# Substitutions in a minibinder against a Sphingomonas RelE/ParE toxin

The target is a type II toxin-antitoxin system RelE/ParE family toxin from an unclassified Sphingomonas.

Target sequence: MVRVELSNEAFVDLDEIASYSIAMFGVDVADAYVSELHKAFALLSEFPELGVLVAELKRRPRCLPCGRHRIFYRYEDDIVLVIRVLHHAMDPRQWLD

Starting binder sequence: ELKRVLRELRELKEEIKRELGEGSSLVKMLEAVLFIFESATDDDDYYSEEDVAEWLEYNLDAVRKEFRRRRR

The predicted pose of the binder on its target:
């Protein structure tokens, strides 16, 4: 099992997803969706290579789809660092450093 | 193509269950892959079938390689 850590930007992404989901669909739907995202992080702790390497992006992150979002992360030194959680329609080149 | 990859994933999972047991880490990995796929397609949301199929194929290939290594 590897450690999963979230960047400051990924924490902000999750807060924004939760807030949007509550506003649009209510607390119960938002809680279920956020739980789905946390389940995906737990799967990365067990299977850190579950996401496909996106070599063409700077910093060469891995990408795992989850719900309507994509989880961009790096796996190095037995640590999974979640960089961003972006809506699948967003262009990652515009939102990743 | 997506239907083909999903069928192959499910068939491989059942074969691995028979050979290595339900508690195998490979079975758990395939269950994780299916969970993620269902999450990504649970909504009538707009996504690229080619991107999801590529991700599924990537994981299917990884499991096939490891299964072959473990069986012998």

All structures and effects on binding described here are computed, and none has been tested experimentally.

## Round 1

The first substitution is M to H at position 29, in the binder's second helix, where methionine rests against target F47. The change is expected to enhance affinity, and the variant becomes the parent sequence. Histidine keeps that contact, and binder Y46 now lies against target H88. A flat imidazole may suit the phenyl ring better than a flexible methionine does.

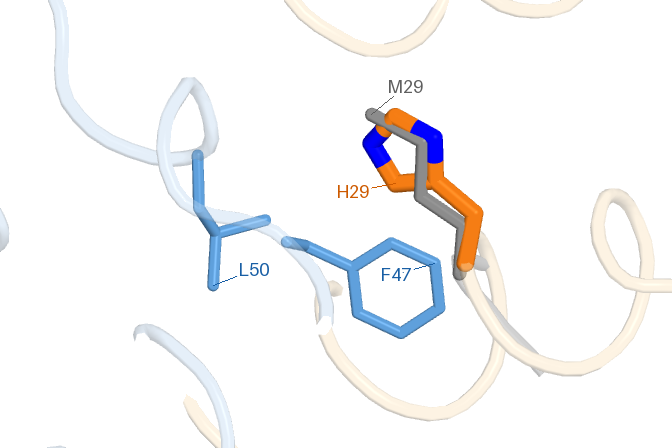
M to H at position 29 near target F47 and L50, with the old side chain gray, the new one orange and target residues blue. Each close-up shows one of several predicted models, with close polar atoms joined by dashes; the text goes by what most predictions agree on, which may be fewer bonds.

## Round 2

Next comes W to M at position 55, in the third helix. The tryptophan covers target L50, V52, L64 and P65 and hydrogen-bonds to the L50 backbone. Methionine is predicted to destabilize the complex severely, so the parent sequence stands. The variant cannot be placed reliably on the target, perhaps because a thin chain cannot fill the space of a broad ring.

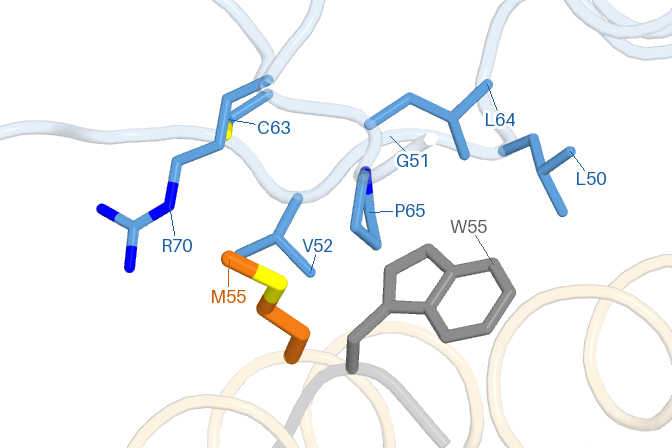
W to M at position 55, with target L50, V52, L64 and P65.

## Round 3

Binder S39, in the second helix, hydrogen-bonds to target E36 and the G67 backbone. With S to T at position 39, predicted affinity hardly moves, and serine stays. Threonine leans against E36 and bonds to G67 through its own backbone, so the serine's particular hydrogen bonds seem replaceable.

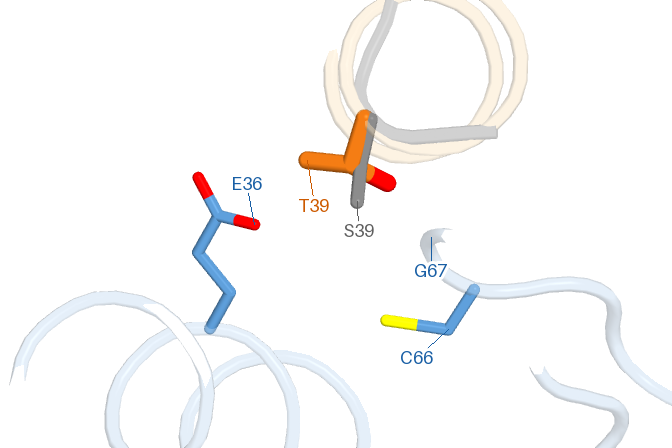
S to T at position 39, beside target E36, C66 and G67.

## Round 4

This round combines F to W at position 35 with Y to F at position 47. Binder F35 lies across target E36, K39 and L43, while binder Y47, in the loop between the second and third helices, only grazes target H88. The pair is predicted to stabilize the complex, and both enter the parent sequence.

W35 covers the same helical patch, and the binder's new F47 settles against target P65, H69, R70 and H88. Binder D45 gains contacts with target R68 and H88, while binder I36 and Y46 lose some of theirs. Removing the hydroxyl may let the loop's ring sit closer, and the indole offers more surface, but their contributions cannot be separated.

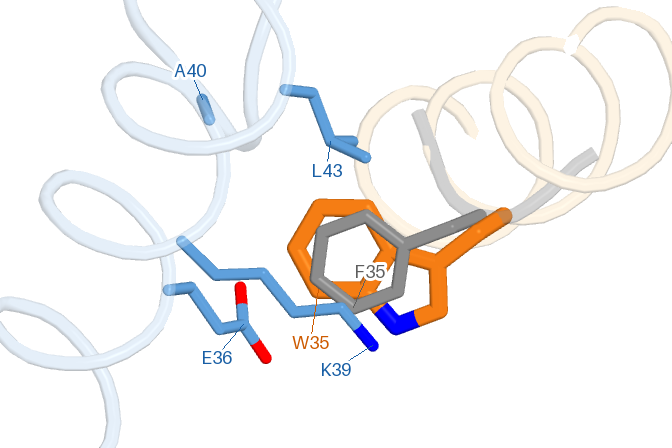
F to W at position 35, facing target E36, K39, A40 and L43.

## Round 5

The substitution is Y to H at position 58, in the third helix. Tyrosine touches target V52 and hydrogen-bonds to R62 and the E49 backbone. Affinity is expected to stay about level, leaving the parent sequence unchanged. Histidine retains the V52 and E49 interactions but loses R62, suggesting that this last bond is dispensable.

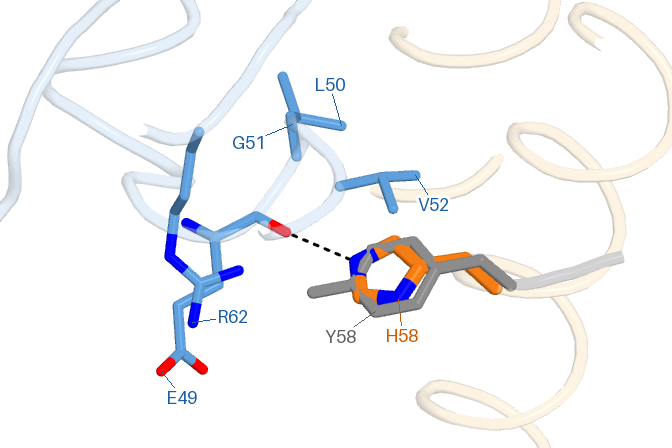
Y to H at position 58, among target E49, V52 and R62.

## Round 6

Here K to E at position 28 accompanies D to E at position 45. Binder K28, in the second helix, lies along target F47, and D45, in the loop, contacts target R68 and hydrogen-bonds to H87 and H88. Together they are expected to reduce affinity, and neither is kept.

E28 scarcely reaches the target ring, E45 finds no lasting partner, and binder S39 loses its bond to target G67. Lysine's long, positively charged chain may suit an aromatic neighbor better than glutamate does, though either substitution could be responsible.

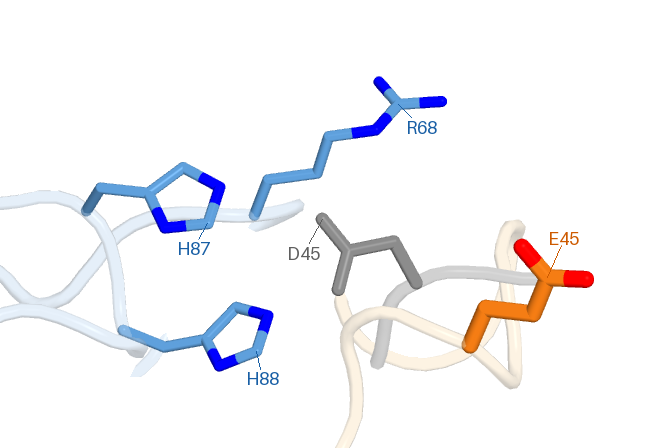
D to E at position 45, near target R68, H87 and H88.

## Round 7

With W to F at position 55, the substitution falls on the indole that meets target V52, L64 and P65 and bonds to the L50 backbone. The predicted stability of the complex is essentially unchanged, and tryptophan remains. Phenylalanine contacts target L50, L64 and P65 without the hydrogen bond, while binder Y46 takes over from D45 at target R68 and H88. Set beside the methionine result, this suggests that an aromatic ring matters more here than the bond.

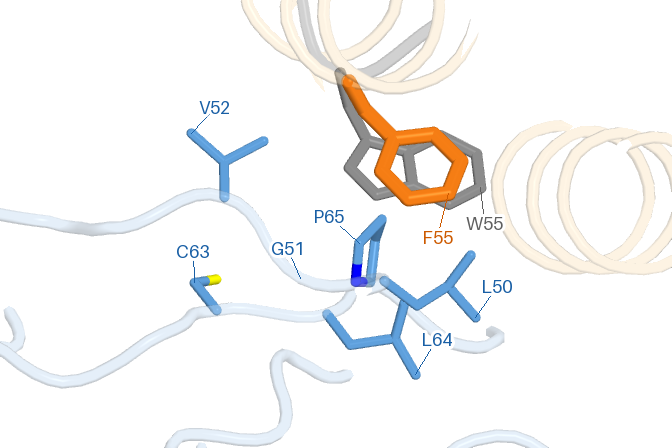
W to F at position 55, against target L50, V52, L64 and P65.

## Round 8

In the binder's loop, D43 makes only marginal contact with target R68. Changing D to M at position 43 has no appreciable effect on expected affinity and is not adopted. Methionine lies along the arginine, while binder D45 loses its contact with that residue and its bond to target H88. The gain and losses may offset each other.

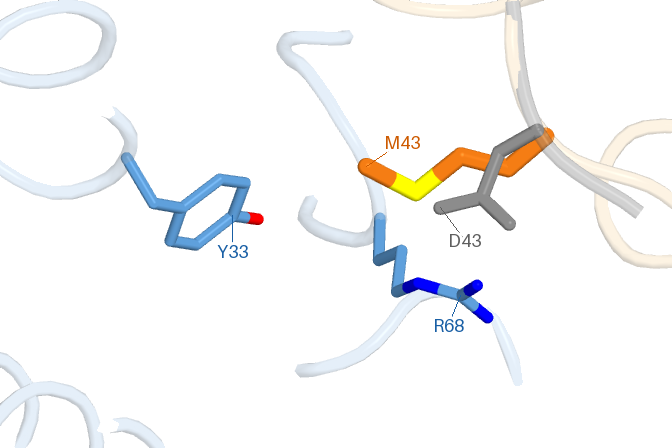
D to M at position 43, with target Y33 and R68.

## Round 9

The second helix receives V to W at position 33 and A to Q at position 40. Binder V33 just brushes target L50, as binder A40 does target P65 and G67. A large drop in affinity is predicted, and both are discarded. No dependable binding arrangement emerges. The indole may be too bulky, or the polar amide poorly accommodated, but the pair does not show which.

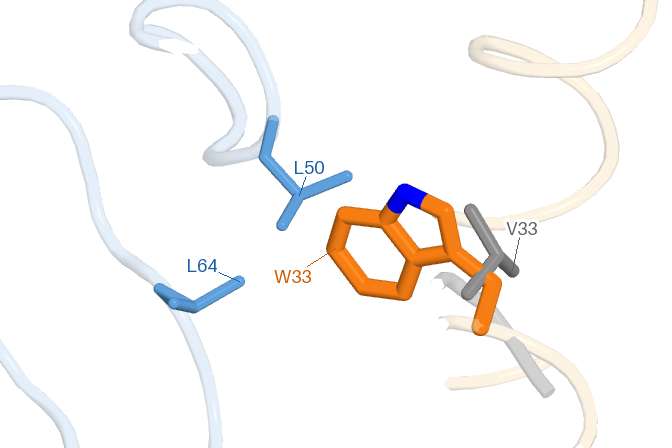
V to W at position 33, laid onto the parent's pose near target L50 and L64.

## Round 10

This variant carries A to M at position 32 and N to V at position 59. Binder A32 nestles against target L43 and F47, while N59, in the third helix, hydrogen-bonds to the target's L50 backbone. The complex is predicted to be strongly destabilized, so the parent sequence is retained. The variant's position on the target is uncertain. Methionine could crowd a snug site, and valine cannot make asparagine's side-chain hydrogen bond, so either is a plausible cause.

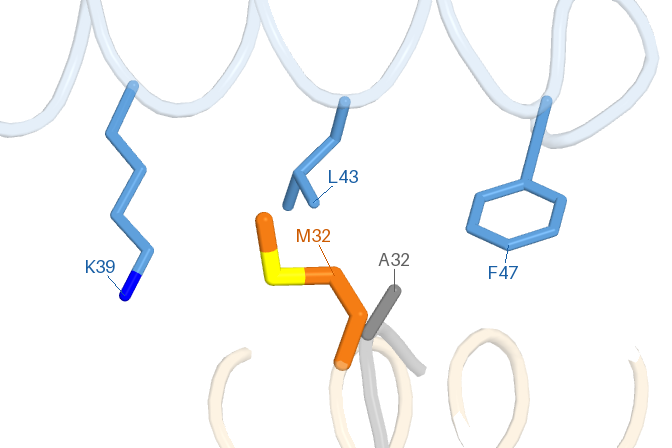
A to M at position 32, superimposed on the parent's pose beside target K39, L43 and F47.

## Round 11

Now A to G at position 40 is paired with N to F at position 59, replacing the alanine near target P65 and G67 and the asparagine bonded to the target's L50 backbone. These are expected to reduce affinity sharply and are dropped. Again the model settles on no convincing complex. Glycine can weaken a helix, and phenylalanine removes a polar group. Both variants lacking N59 fare badly, but each carries a second substitution.

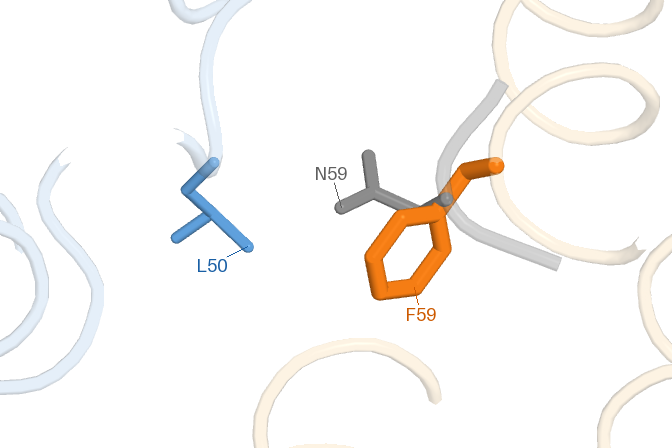
N to F at position 59, overlaid on the parent's pose next to target L50.

## Round 12

The substitution Y to L at position 58 replaces the ring that touches target V52 and bonds to R62 and the E49 backbone. Predicted affinity falls steeply, and tyrosine stays. Leucine keeps only the V52 contact. Since histidine is tolerated without reaching R62, the important feature is probably the bond to E49, the flat ring, or both.

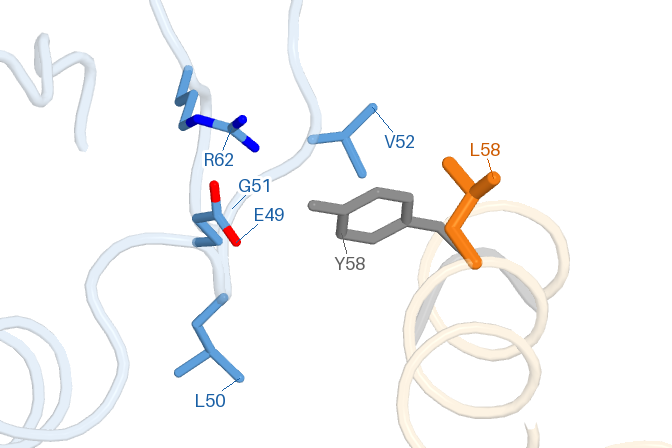
Y to L at position 58, near target E49, V52 and R62.

## Round 13

This round tests A to L at position 40 alone, where alanine sits at the edge of contact with target P65 and G67. Leucine is predicted to stabilize the complex and joins the parent sequence. It lies against target P65, C66 and G67, while binder I36 gives up its P65 contact. The larger hydrophobic side chain probably fills space that alanine leaves open.

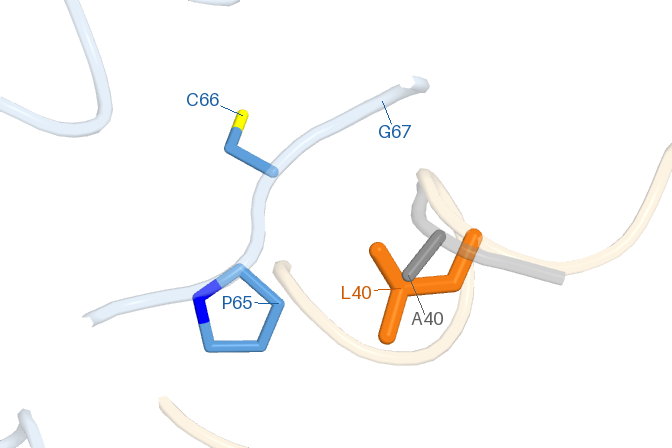
A to L at position 40, facing target P65, C66 and G67.

## Round 14

The substitutions are S to V at position 39 and D to E at position 51. Binder S39 touches target E36 and bonds to the G67 backbone, while D51, in the third helix, forms a salt bridge with target R70. Little change in affinity is expected, and neither is carried forward. Valine contacts target E36 and C66, and glutamate preserves the salt bridge, which apparently tolerates either length of acid. Binder D45 loses its contacts without evident cost.

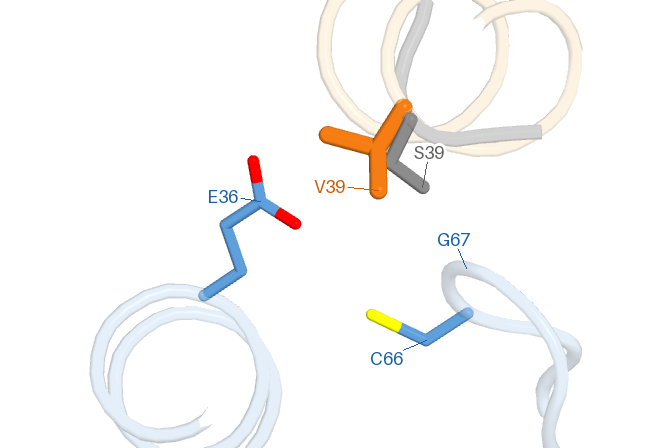
S to V at position 39, with target E36, C66 and G67.

## Round 15

Here D to R at position 45 joins Y to H at position 58. Binder D45 engages target R68, H87 and H88, and Y58 engages target E49, G51, V52 and R62. The complex is predicted to be about as stable as before, so the parent sequence holds.

Arginine makes no persistent contact, but binder Y46 picks up target R68 and H88. Histidine bonds to the target's E49 and G51 backbones and still touches V52. The loop seems able to compensate for losing D45. That casts some suspicion on position 28 in round 6, although binder K28 also leaves target F47 here.

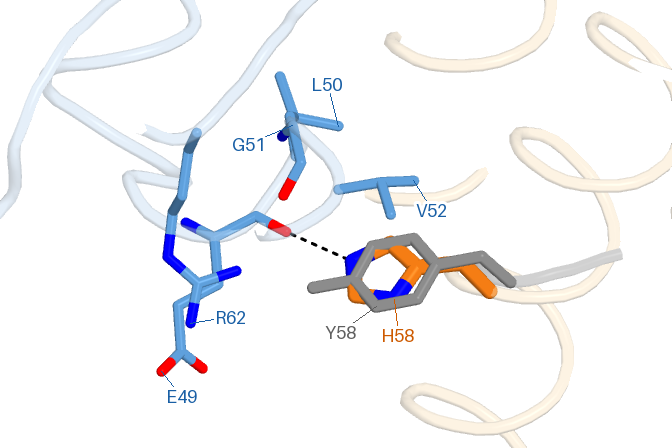
Y to H at position 58, alongside target E49, G51, V52 and R62.

## Round 16

The substitution R to K at position 69 affects a third-helix residue with no consistent target contact. Expected affinity is much the same, and arginine is kept. Lysine also stays clear of the target. Binder D45 loses its contacts again, which this distant, conservative change does not readily explain.

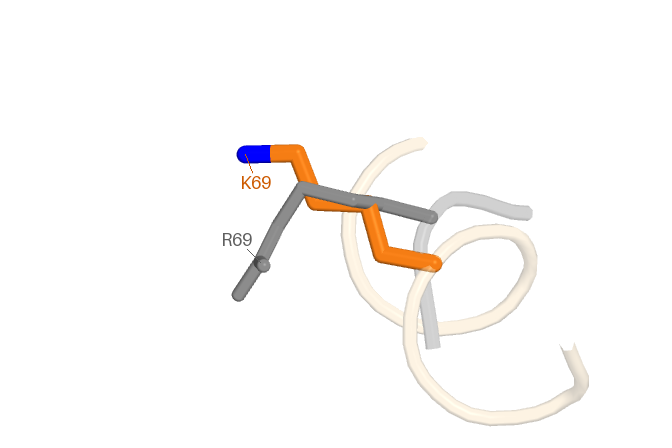
R to K at position 69, with no target residue close enough to be drawn.

## The final design

The best design comes from round 13 and carries M to H at position 29, F to W at position 35, Y to F at position 47 and A to L at position 40. Its interface is modeled with confidence, and it is expected to have much higher affinity than the starting binder.

Final binder sequence: ELKRVLRELRELKEEIKRELGEGSSLVKHLEAVLWIFESLTDDDDYFSEEDVAEWLEYNLDAVRKEFRRRRR

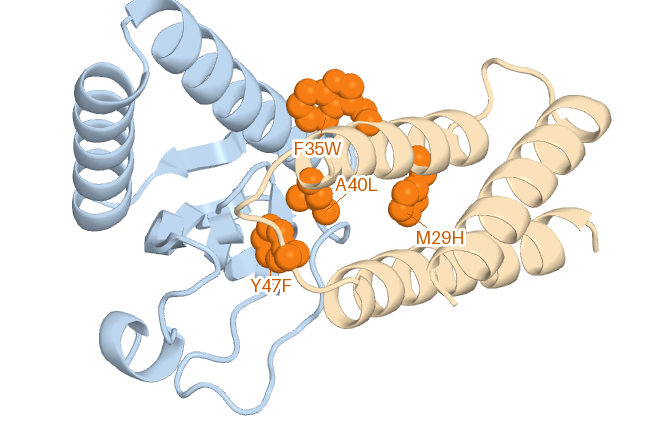
The final complex, with the target pale blue, the binder pale orange and the side chains that differ from the start as orange spheres.

## What this target wants from a binder

Along the binder's second helix, the predictions favor histidine at 29 against target F47 and leucine at 40 against target P65 to G67. A32 and I36 sit against target L43. Tryptophan at 35 and phenylalanine at 47 in the following loop are favored as a pair.

In the third helix, they favor an aromatic ring at 55 over target L64 and P65, and a ring able to hydrogen-bond at 58, toward the target's E49 backbone. Asparagine at 59, bonded to the target's L50 backbone, is prudent to keep, as is an acid at 51 opposite target R70. Binder positions 39, 43, 45 and 69 appear more forgiving.

The clearest things to avoid are methionine at 55 and leucine at 58. Added bulk at 32 or 33, glutamine or glycine at 40, hydrophobic residues at 59 and glutamate at 28 also warrant caution, though their predicted costs come only from paired substitutions.